# Designing a minibinder against a VOC family protein

The target is a vicinal oxygen chelate (VOC) family protein from an Acidobacteriota bacterium; the sequence used may be one domain of it. Its binding site spans several strands and their neighbouring loops, mixing hydrophobic and polar side chains.

Target sequence: MERRHPAGIKDRRLSAGSEAPGENMKLESLNHVALQVRDAIKSAEFYARYCGMEVVHARQDGDMHVRWIRLPNQKDGFMLVLLETLADLSAAAGTMDHLGFYVDSRKDVDEIAQRAKDEGILVDGPIYAGAVVGYFCMIQDPDGNLVEFSCEQMRV

Starting minibinder: GPRRMLEVLEKVVDFLESAGMEIPENFRDRRRELERKLDEAEAAGDEAALRKAEHDIRLHARTNLYVLRALAPEDPEARELYRELAAA

A model of the two together, with the target as the first chain:
């Protein structure tokens, strides 16, 4: 009997002599986070305008759009998955606090904050919050998710 | 509630200043703007505007919690302000 994966892929890390998955399981990467959104097309446009993310997959599950977005030139890189929902998001309380993007300079933070202020979506900043957090602003996406843009943040 | 959040947020800003943080005018202006929006929504009896104002105040509060934890994670006063804001 063939060991055919349900998704039609062939995973050949099955050599018994290379690694024992049960003892030292290795994750490949943090591949994605999914966000529930009211309008996946509008959200994808927001992340394109503010974060430079591009749509790498688009589909429709019935009447609900799905978009996968990612920074350019990052094949197999981290994605945001935008899942349209008909649920009333105004009552939902999630525990994820915000998304964070690094930018190069305080000038970049200032420009993003001014643009967000002009568009009515600036939450706070720019402000310097010490060496750990750095200089940042916080904006909100179309569904009220917090998005941070920072520079001078501590790197680990 | 949102009024209580705004009251605690004023204490948070005072604490951060006392701890040496430079508070830019835009940050202080933000709290005043949020209070004005809440006042206007209440006076108009506009439920959508009330929900929007409460939402914006809650996001501002989350930013302040983030800053408070970054600058003074072990300070007893900061931890008490954190609890007050989280409970509001």
């Amino acid at each position: 009997m063939e060991r055919r994966h349900p998704a039609g892929i062939k995973d050949r890390r099955l050599s018994a002599g290379s690694e024992a998955p049960g003892e030292n399981m290795k994750l490949e990467s943090l591949n994605h986070v999914a966000l529930q959104v009211r309008d996946a097309i509008k959200s994808a446009e927001f992340y394109a305008r503010y974060c430079g993310m591009e749509v790498v997959h688009a589909r429709q599950d019935g009447d609900m759009h799905v978009r996968w977005i990612r920074l350019p030139n990052q094949k197999d890189g981290f994605m945001l998955v935008l899942l349209e929902t008909l649920a009333d998001l105004s009552a939902a309380a999630g525990t994820m606090d915000h998304l964070g993007f690094y930018v190069d300079s305080r000038k970049d933070v200032d420009e993003i904050a001014q643009r967000a202020k002009d568009e009515g979506i600036l939450v706070d900043g720019p402000i310097y919050a010490g060496a750990v957090v750095g200089y940042f602003c916080m904006i909100q996406d179309p569904d009220g998710n917090l998005v941070e843009f920072s520079c001078e943040q501590m790197r680990v | 509630g949102p009024r209580r959040m705004l009251e605690v947020l004023e204490k948070v800003v005072d604490f951060l200043e006392s701890a040496g943080m430079e508070i830019p005018e835009n940050f202080r202006d933000r709290r005043r703007e949020l209070e004005r929006k809440l006042d206007e929504a209440e006076a108009a009896g506009d439920e959508a505007a009330l929900r929007k104002a409460e939402h914006d105040i809650r996001l501002h509060a989350r930013t302040n919690l983030y800053v408070l934890r970054a600058l003074a994670p072990e300070d007893p006063e900061a931890r008490e302000l954190y609890r007050e804001l989280a409970a509001a």

All structures and binding effects described here, however plausible, are predictions rather than measurements.

At the start, binder helix 3 lies across target strand residues V123, D124, F136, M138, Q140 and L146. Binder helix 2 and the loop before it meet the target between L122 and I127. Each round alters the best design so far and is compared with it.

## Round 1

Problem: What does P76E, in binder helix 4, do to the design?

Solution: It ranks worse and is dropped. Neither proline nor glutamate makes steady contact with the target, so contacts do not explain the result. The proline may help shape the binder itself.

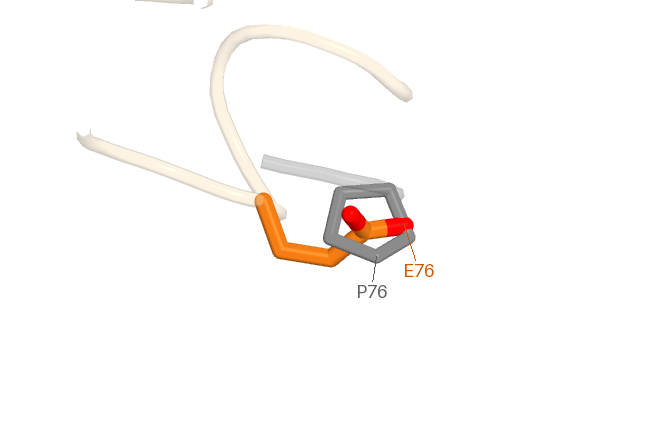
P76E, with the old side chain gray and the new one orange; target residues, blue in these close-ups, are too distant to appear here. Here and below, any dashes link polar atoms that lie close in one sampled model; the discussion ignores those that don't recur across predictions.

## Round 2

Problem: How does the binder fare with R30H in helix 2 and K52V in helix 3?

Solution: The pair is inferior by the score and is discarded. Binder R30 hydrogen-bonds to the backbone of target L122 and V123, whereas the shorter histidine reaches only V123. K52 merely grazes target Q140, and valine has no steady contact.

Elsewhere, binder H60 and N64 gain hydrogen bonds, while T63 loses its bond to target D124. Arginine's reach may matter, but neither change is tested alone.

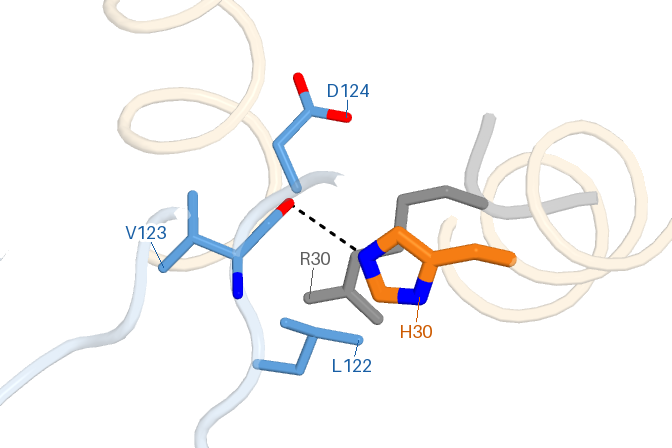
R30H beside target L122, V123 and D124.

## Round 3

Problem: What follows from V67T in binder helix 3?

Solution: It is predicted to impair binding severely, so valine stays. V67 rests against target A129 and F136, and with threonine the binder cannot be placed reliably. The two side chains are similar in shape, which suggests that the trouble is a hydroxyl replacing a methyl in a hydrophobic spot.

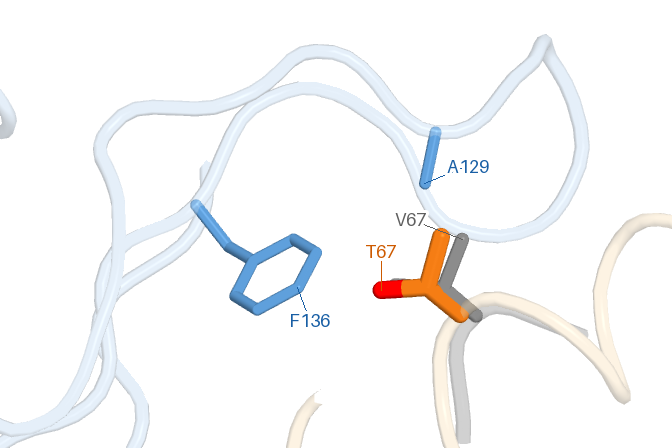
V67T with target A129 and F136.

## Round 4

Problem: How do F27M in binder helix 2 and A70V in helix 3 compare with the best design so far?

Solution: Together they rank worse and are not kept. Binder F27 lies against target D124 and I127, and A70 touches target V133. The variant's position on the target is uncertain, so its contacts cannot be read. Losing a flat ring or crowding the alanine's space could each be responsible.

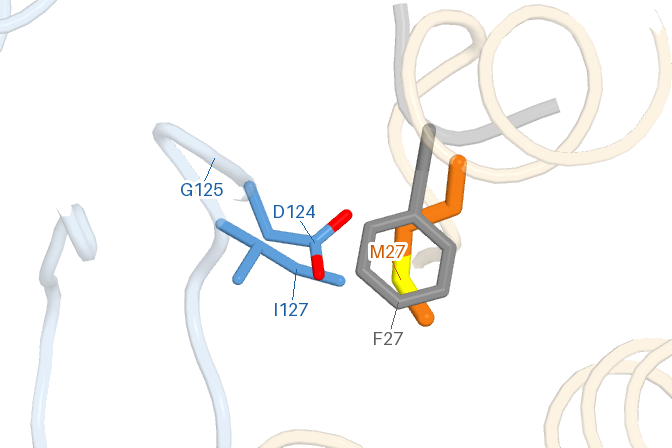
F27M, laid onto the earlier design's pose, near target D124, G125 and I127.

## Round 5

Problem: What is the combined effect of A19R in binder helix 1, M21Y in the following loop, and R62K and T63V in helix 3?

Solution: The set is predicted to improve binding, and all four changes carry forward. V63 gives up threonine's hydrogen bond to target D124 but still packs against D124 and F136, and now reaches M138. K62 keeps arginine's contact with target L146 while losing the salt bridge and backbone hydrogen bond to target D97.

Y21 loses methionine's contact with target I127, which binder V67 now touches, and position 19 has no steady contact either way. Better hydrophobic packing may outweigh the lost polar bonds, though no single change can be credited.

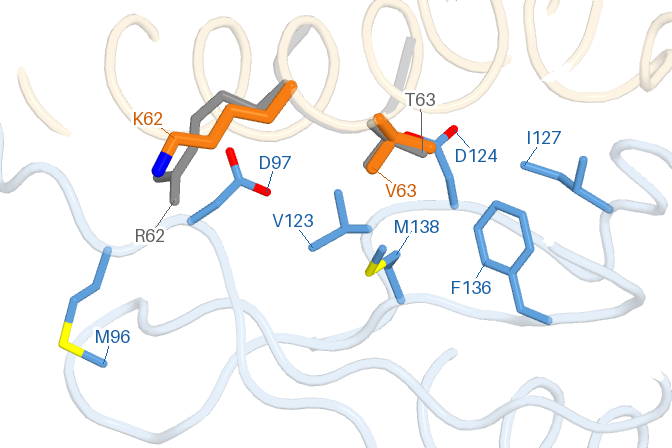
T63V and R62K among target M96, D97, V123, D124, I127, F136 and M138.

## Round 6

Problem: What happens with K62E and A70I, both in binder helix 3?

Solution: The variant ranks far worse and is set aside. Binder K62 and A70 contact target L146 and V133 respectively, but the variant has no dependable docked position. Glutamate would put negative charge near target D97, and isoleucine needs much more room than alanine. Either could be the cause.

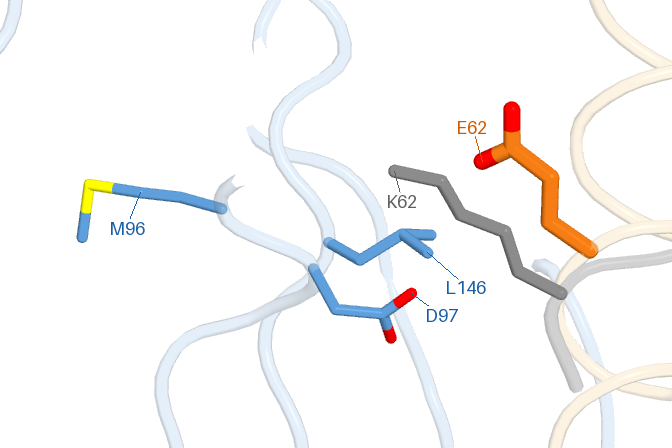
K62E near target M96, D97 and L146.

## Round 7

Problem: How does the design respond to R51K and K62M in helix 3?

Solution: It is far inferior by the score, and both changes are dropped. Position 51 only brushes the target, at S90 before and at D88 and S90 after. M62 keeps the contact with target L146 and also lies against D97. Together with round 6, this hints that positive charge suits a position near that aspartate, even without a steady salt bridge, though both rounds include a second change.

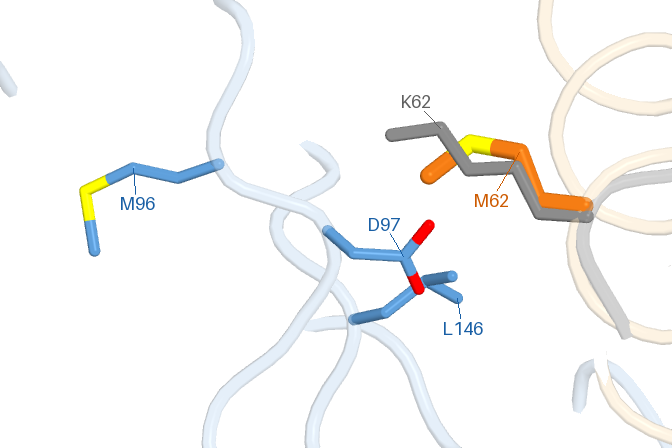
K62M alongside target M96, D97 and L146.

## Round 8

Problem: What does P24A do in binder helix 2?

Solution: This design ranks better and becomes the best design so far. Proline contacts target I127, while alanine has no steady partner. Instead, binder I23 and N26 settle against I127, and R30 regains a bond to the backbone of target L122 that it lost in round 5.

Binder F27, Y66 and V67 each give up some packing. Removing the rigid proline may let this segment sit more favorably on the target.

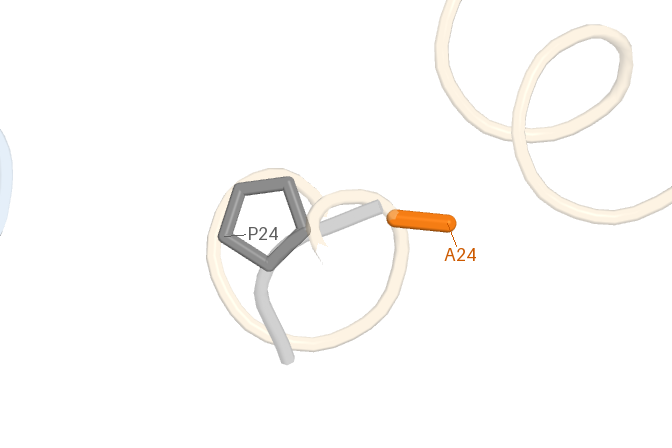
P24A, with the old binder laid onto the new pose and no target residue near enough to draw.

## Round 9

Problem: How does A70R in binder helix 3 fare?

Solution: Arginine is predicted to impair binding greatly, so alanine remains. A70 now touches target V132, whereas R70 lies against V133. Binder Y66 loses its hydrogen bond and packing with target E148, and V67 loses target A129. A long, charged side chain beside these valines probably displaces this part of the helix, which also fits the results of the rounds containing A70V and A70I.

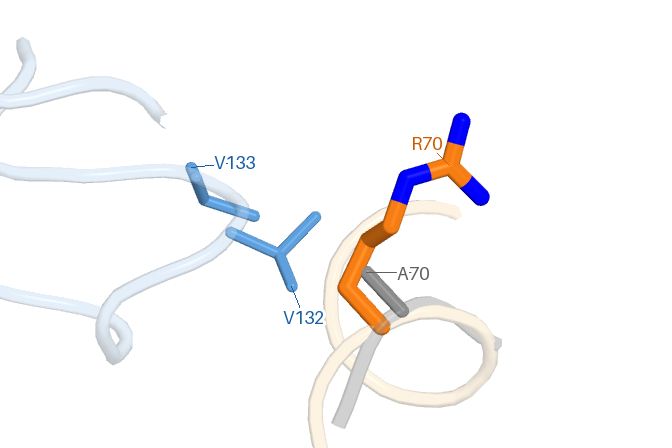
A70R next to target V132 and V133.

## Round 10

Problem: What comes of F27H in binder helix 2 with K52N, V63I and L71M in helix 3?

Solution: The combination ranks far worse and is abandoned. Beforehand, binder F27, K52 and L71 touch the target only lightly, while V63 sits against target D124, F136 and M138. No trustworthy pose emerges for the variant. Crowding by the larger isoleucine is plausible, but the other changes may contribute.

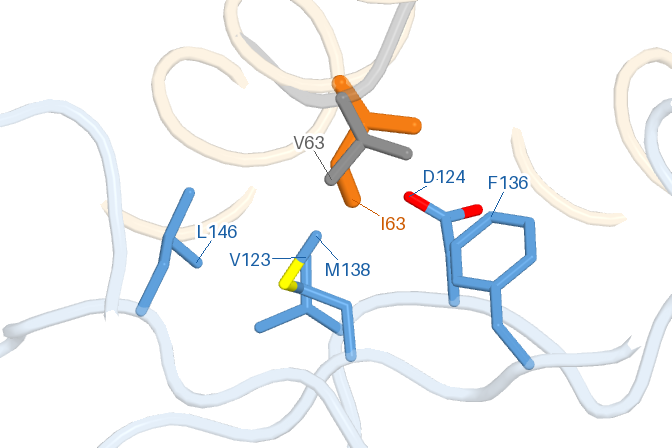
V63I, laid onto the earlier design's pose, among target V123, D124, F136, M138 and L146.

## Round 11

Problem: What is the effect of L9A in binder helix 1 and I23G in the loop before helix 2?

Solution: The pair is superior by the score and is kept. Position 9 has no steady target contact before or after. Glycine gives up isoleucine's packing on target I127 and A129, only skimming P126 and I127.

Its neighbour, binder E22, gains a salt bridge to target R106 and a backbone-to-backbone hydrogen bond with target Y128. Binder N26 shifts from target I127 to G125, and A70 leaves target V132. Glycine's flexibility may let the loop reach its new partners, although a contribution from L9A cannot be excluded.

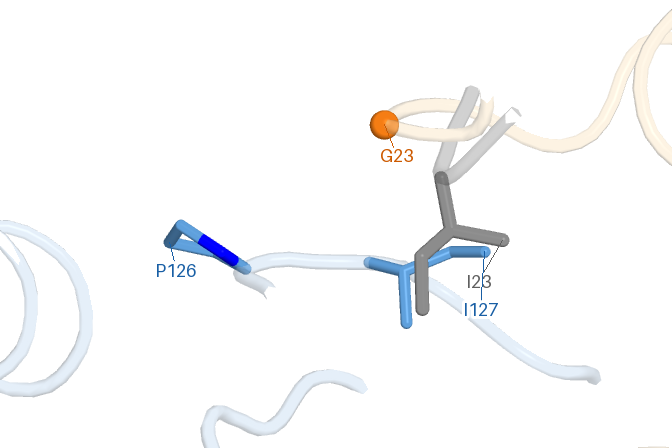
I23G near target P126 and I127, with the old binder laid onto the new pose.

## Round 12

Problem: How do I57V and L59V in binder helix 3 affect the ranking?

Solution: The design ranks worse, so neither is retained. Position 57 makes no steady target contact. L59 spans target V123, Q140 and L146, but valine reaches only L146. Binder H55 and D56 lose their hydrogen bonds to target Q140, and R30 loses its bond to target L122.

Binder Y21 gains contact with target Y128, and K62 forms a salt bridge to target D97. The helix may be resettling, though either change could drive that.

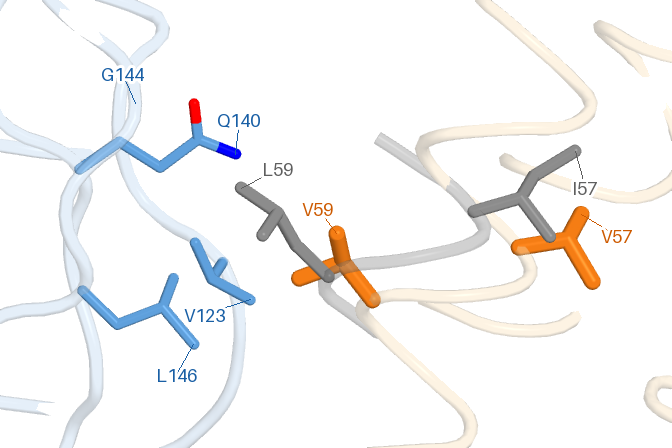
L59V and I57V, with target V123, Q140, G144 and L146.

## Round 13

Problem: What does L59P do in binder helix 3?

Solution: It ranks about the same, and leucine stays. Proline contacts target V123 and Q140 but not L146, and it usually strains a helix. The same hydrogen bonds from binder R30, H55 and D56 disappear as in round 12, so their loss alone is unlikely to explain that round's result.

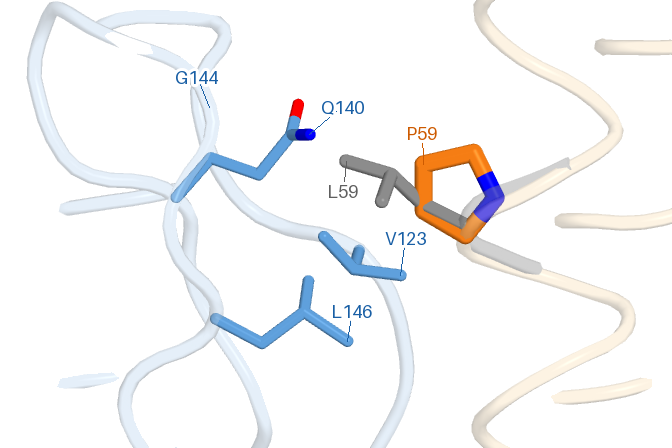
L59P beside target V123, Q140, G144 and L146.

## Round 14

Problem: What results from E22K in the binder loop together with V63L in helix 3?

Solution: A large impairment of binding is predicted, and the pair is dropped. K22 keeps the backbone bond to target Y128 but loses the salt bridge, bringing like charge toward target R106. L63 adds target V123 to valine's contacts, while binder Y66 loses its packing on target H98 and M138.

Gains at binder K62, V67 and L71 do not compensate. Charge repulsion and crowding are both reasonable explanations.

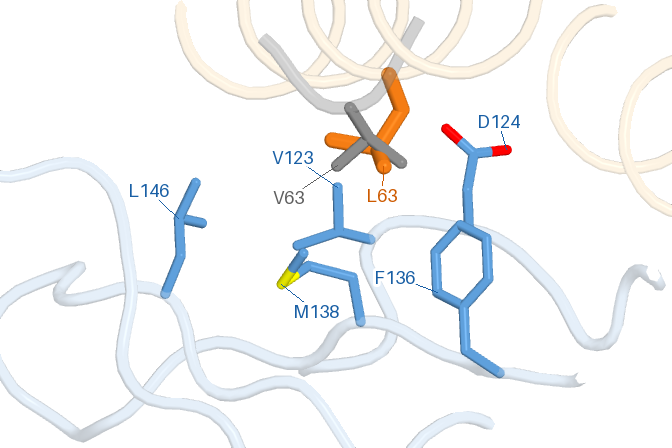
V63L among target V123, D124, F136, M138 and L146.

## Round 15

Problem: How does the binder fare with G23N in the loop and L71M in helix 3?

Solution: The variant is roughly equal by the score and is not adopted. N23 hydrogen-bonds to target Y135, and M71 packs against target A129, which leucine only brushes. Binder E22 gains packing on target Y128, but F27 loses target G125 and A70 loses target V133. These gains and losses may offset each other.

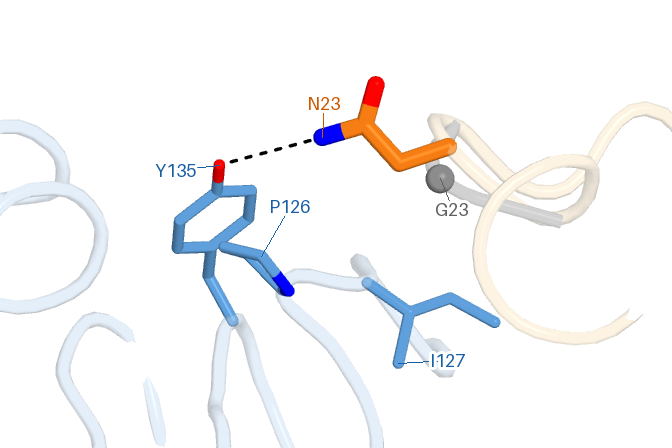
G23N with target P126, I127 and Y135.

## Round 16

Problem: What do E22Q in the binder loop and L59A in helix 3 do together?

Solution: Predicted binding is essentially unchanged, so the best design so far stands. Q22 replaces the salt bridge to target R106 with a hydrogen bond and keeps the backbone bond to target Y128. A59 only grazes target V123 and L146. Unless the effects cancel, position 22 can do without its charge and position 59 without its bulk.

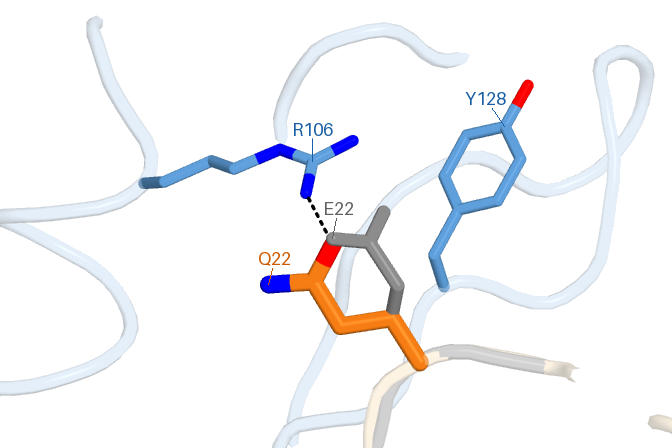
E22Q near target R106 and Y128.

## Round 17

Problem: What is the outcome of V67I in binder helix 3 and Y82F in helix 4?

Solution: They are predicted to improve binding, and both carry forward. I67 keeps valine's contacts with target A129 and F136 and extends to I127. Binder A70 moves from target V133 to V132, and F27 loses target G125.

Position 82 has no steady target contact in either form. Fuller hydrophobic packing at 67 is the likelier explanation and agrees with round 3, but V67I is not tested alone.

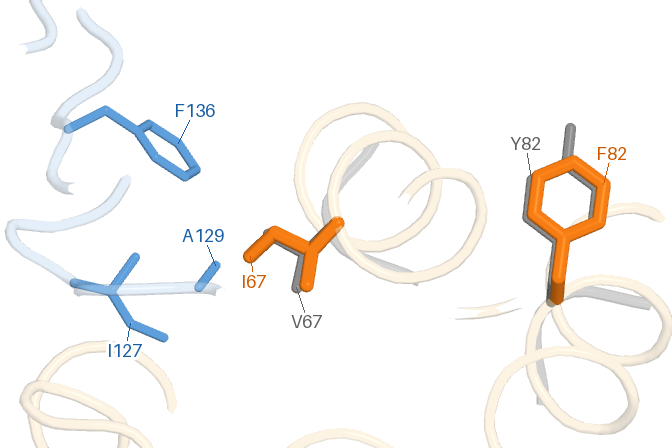
V67I and Y82F, with target I127, A129 and F136.

## Round 18

Problem: How do V63L and L71H in binder helix 3 compare with the best design so far?

Solution: They rank far worse and are discarded. L63 gains target V123 but loses L146, and H71 hydrogen-bonds to the backbone of target A129, which leucine scarcely touches. Binder K62 gains a salt bridge to target D97, while R30 loses its bond to target L122, and H55 and D56 lose theirs to target Q140.

Every variant with a side chain larger than valine at 63 ranks far worse. That suggests a tight space, although each also carries other changes.

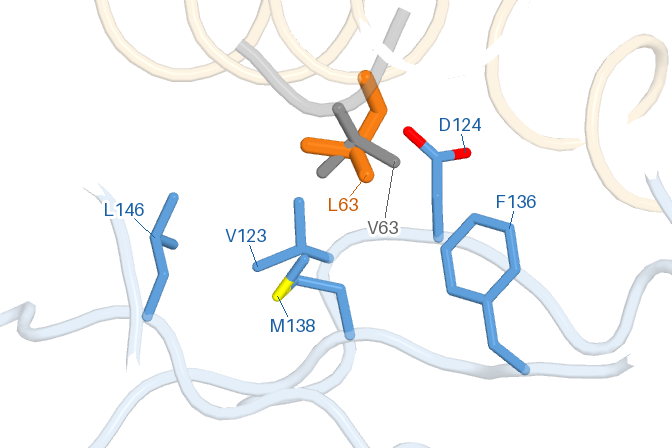
V63L against target V123, D124, F136, M138 and L146.

## The final design

The best design overall comes from round 17. It carries L9A, A19R, M21Y, I23G, P24A, R62K, T63V, V67I and Y82F, ranks far better than the start, and has a confidently predicted interface.

Final sequence: GPRRMLEVAEKVVDFLESRGYEGAENFRDRRRELERKLDEAEAAGDEAALRKAEHDIRLHAKVNLYILRALAPEDPEARELFRELAAA

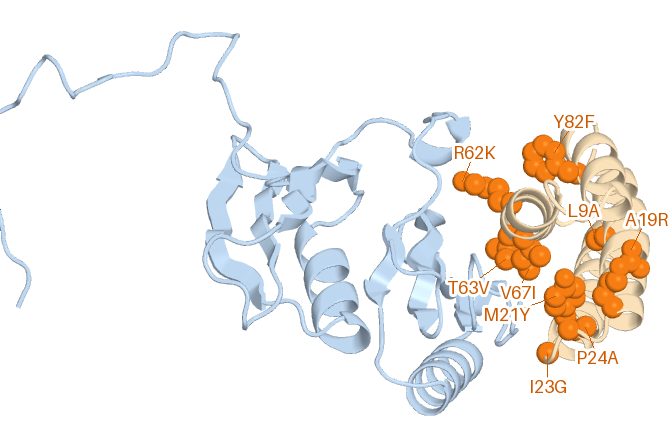
The final complex, with the target pale blue, the binder pale orange and side chains that differ from the start as orange spheres.

## What this target wants

The predictions favor closely fitted hydrophobic side chains on binder helix 3: valine at 63 against target F136 and M138, isoleucine at 67 against target I127, A129 and F136, and a small alanine at 70 beside target V132. Binder Y66, never varied, packs among them and hydrogen-bonds to target E148 and Q153. Positive charge appears to suit position 62, near target D97.

Polar contacts border this core. Binder H60 bonds to target D124, H55 and D56 to target Q140, and R30 to the backbone of target L122 and V123, with binder F27 packing nearby. Alanine at 24 is favored over proline. A small residue at 23 seems to let glutamate or glutamine at 22 reach target R106 and Y128. Position 59 is fairly tolerant despite its contacts.

The clearest things to avoid, each tested alone, are threonine at 67, arginine at 70 and glutamate in place of P76. Combined changes also argue against extra bulk at 63 or 70, lysine at 22 and loss of the positive charge at 62.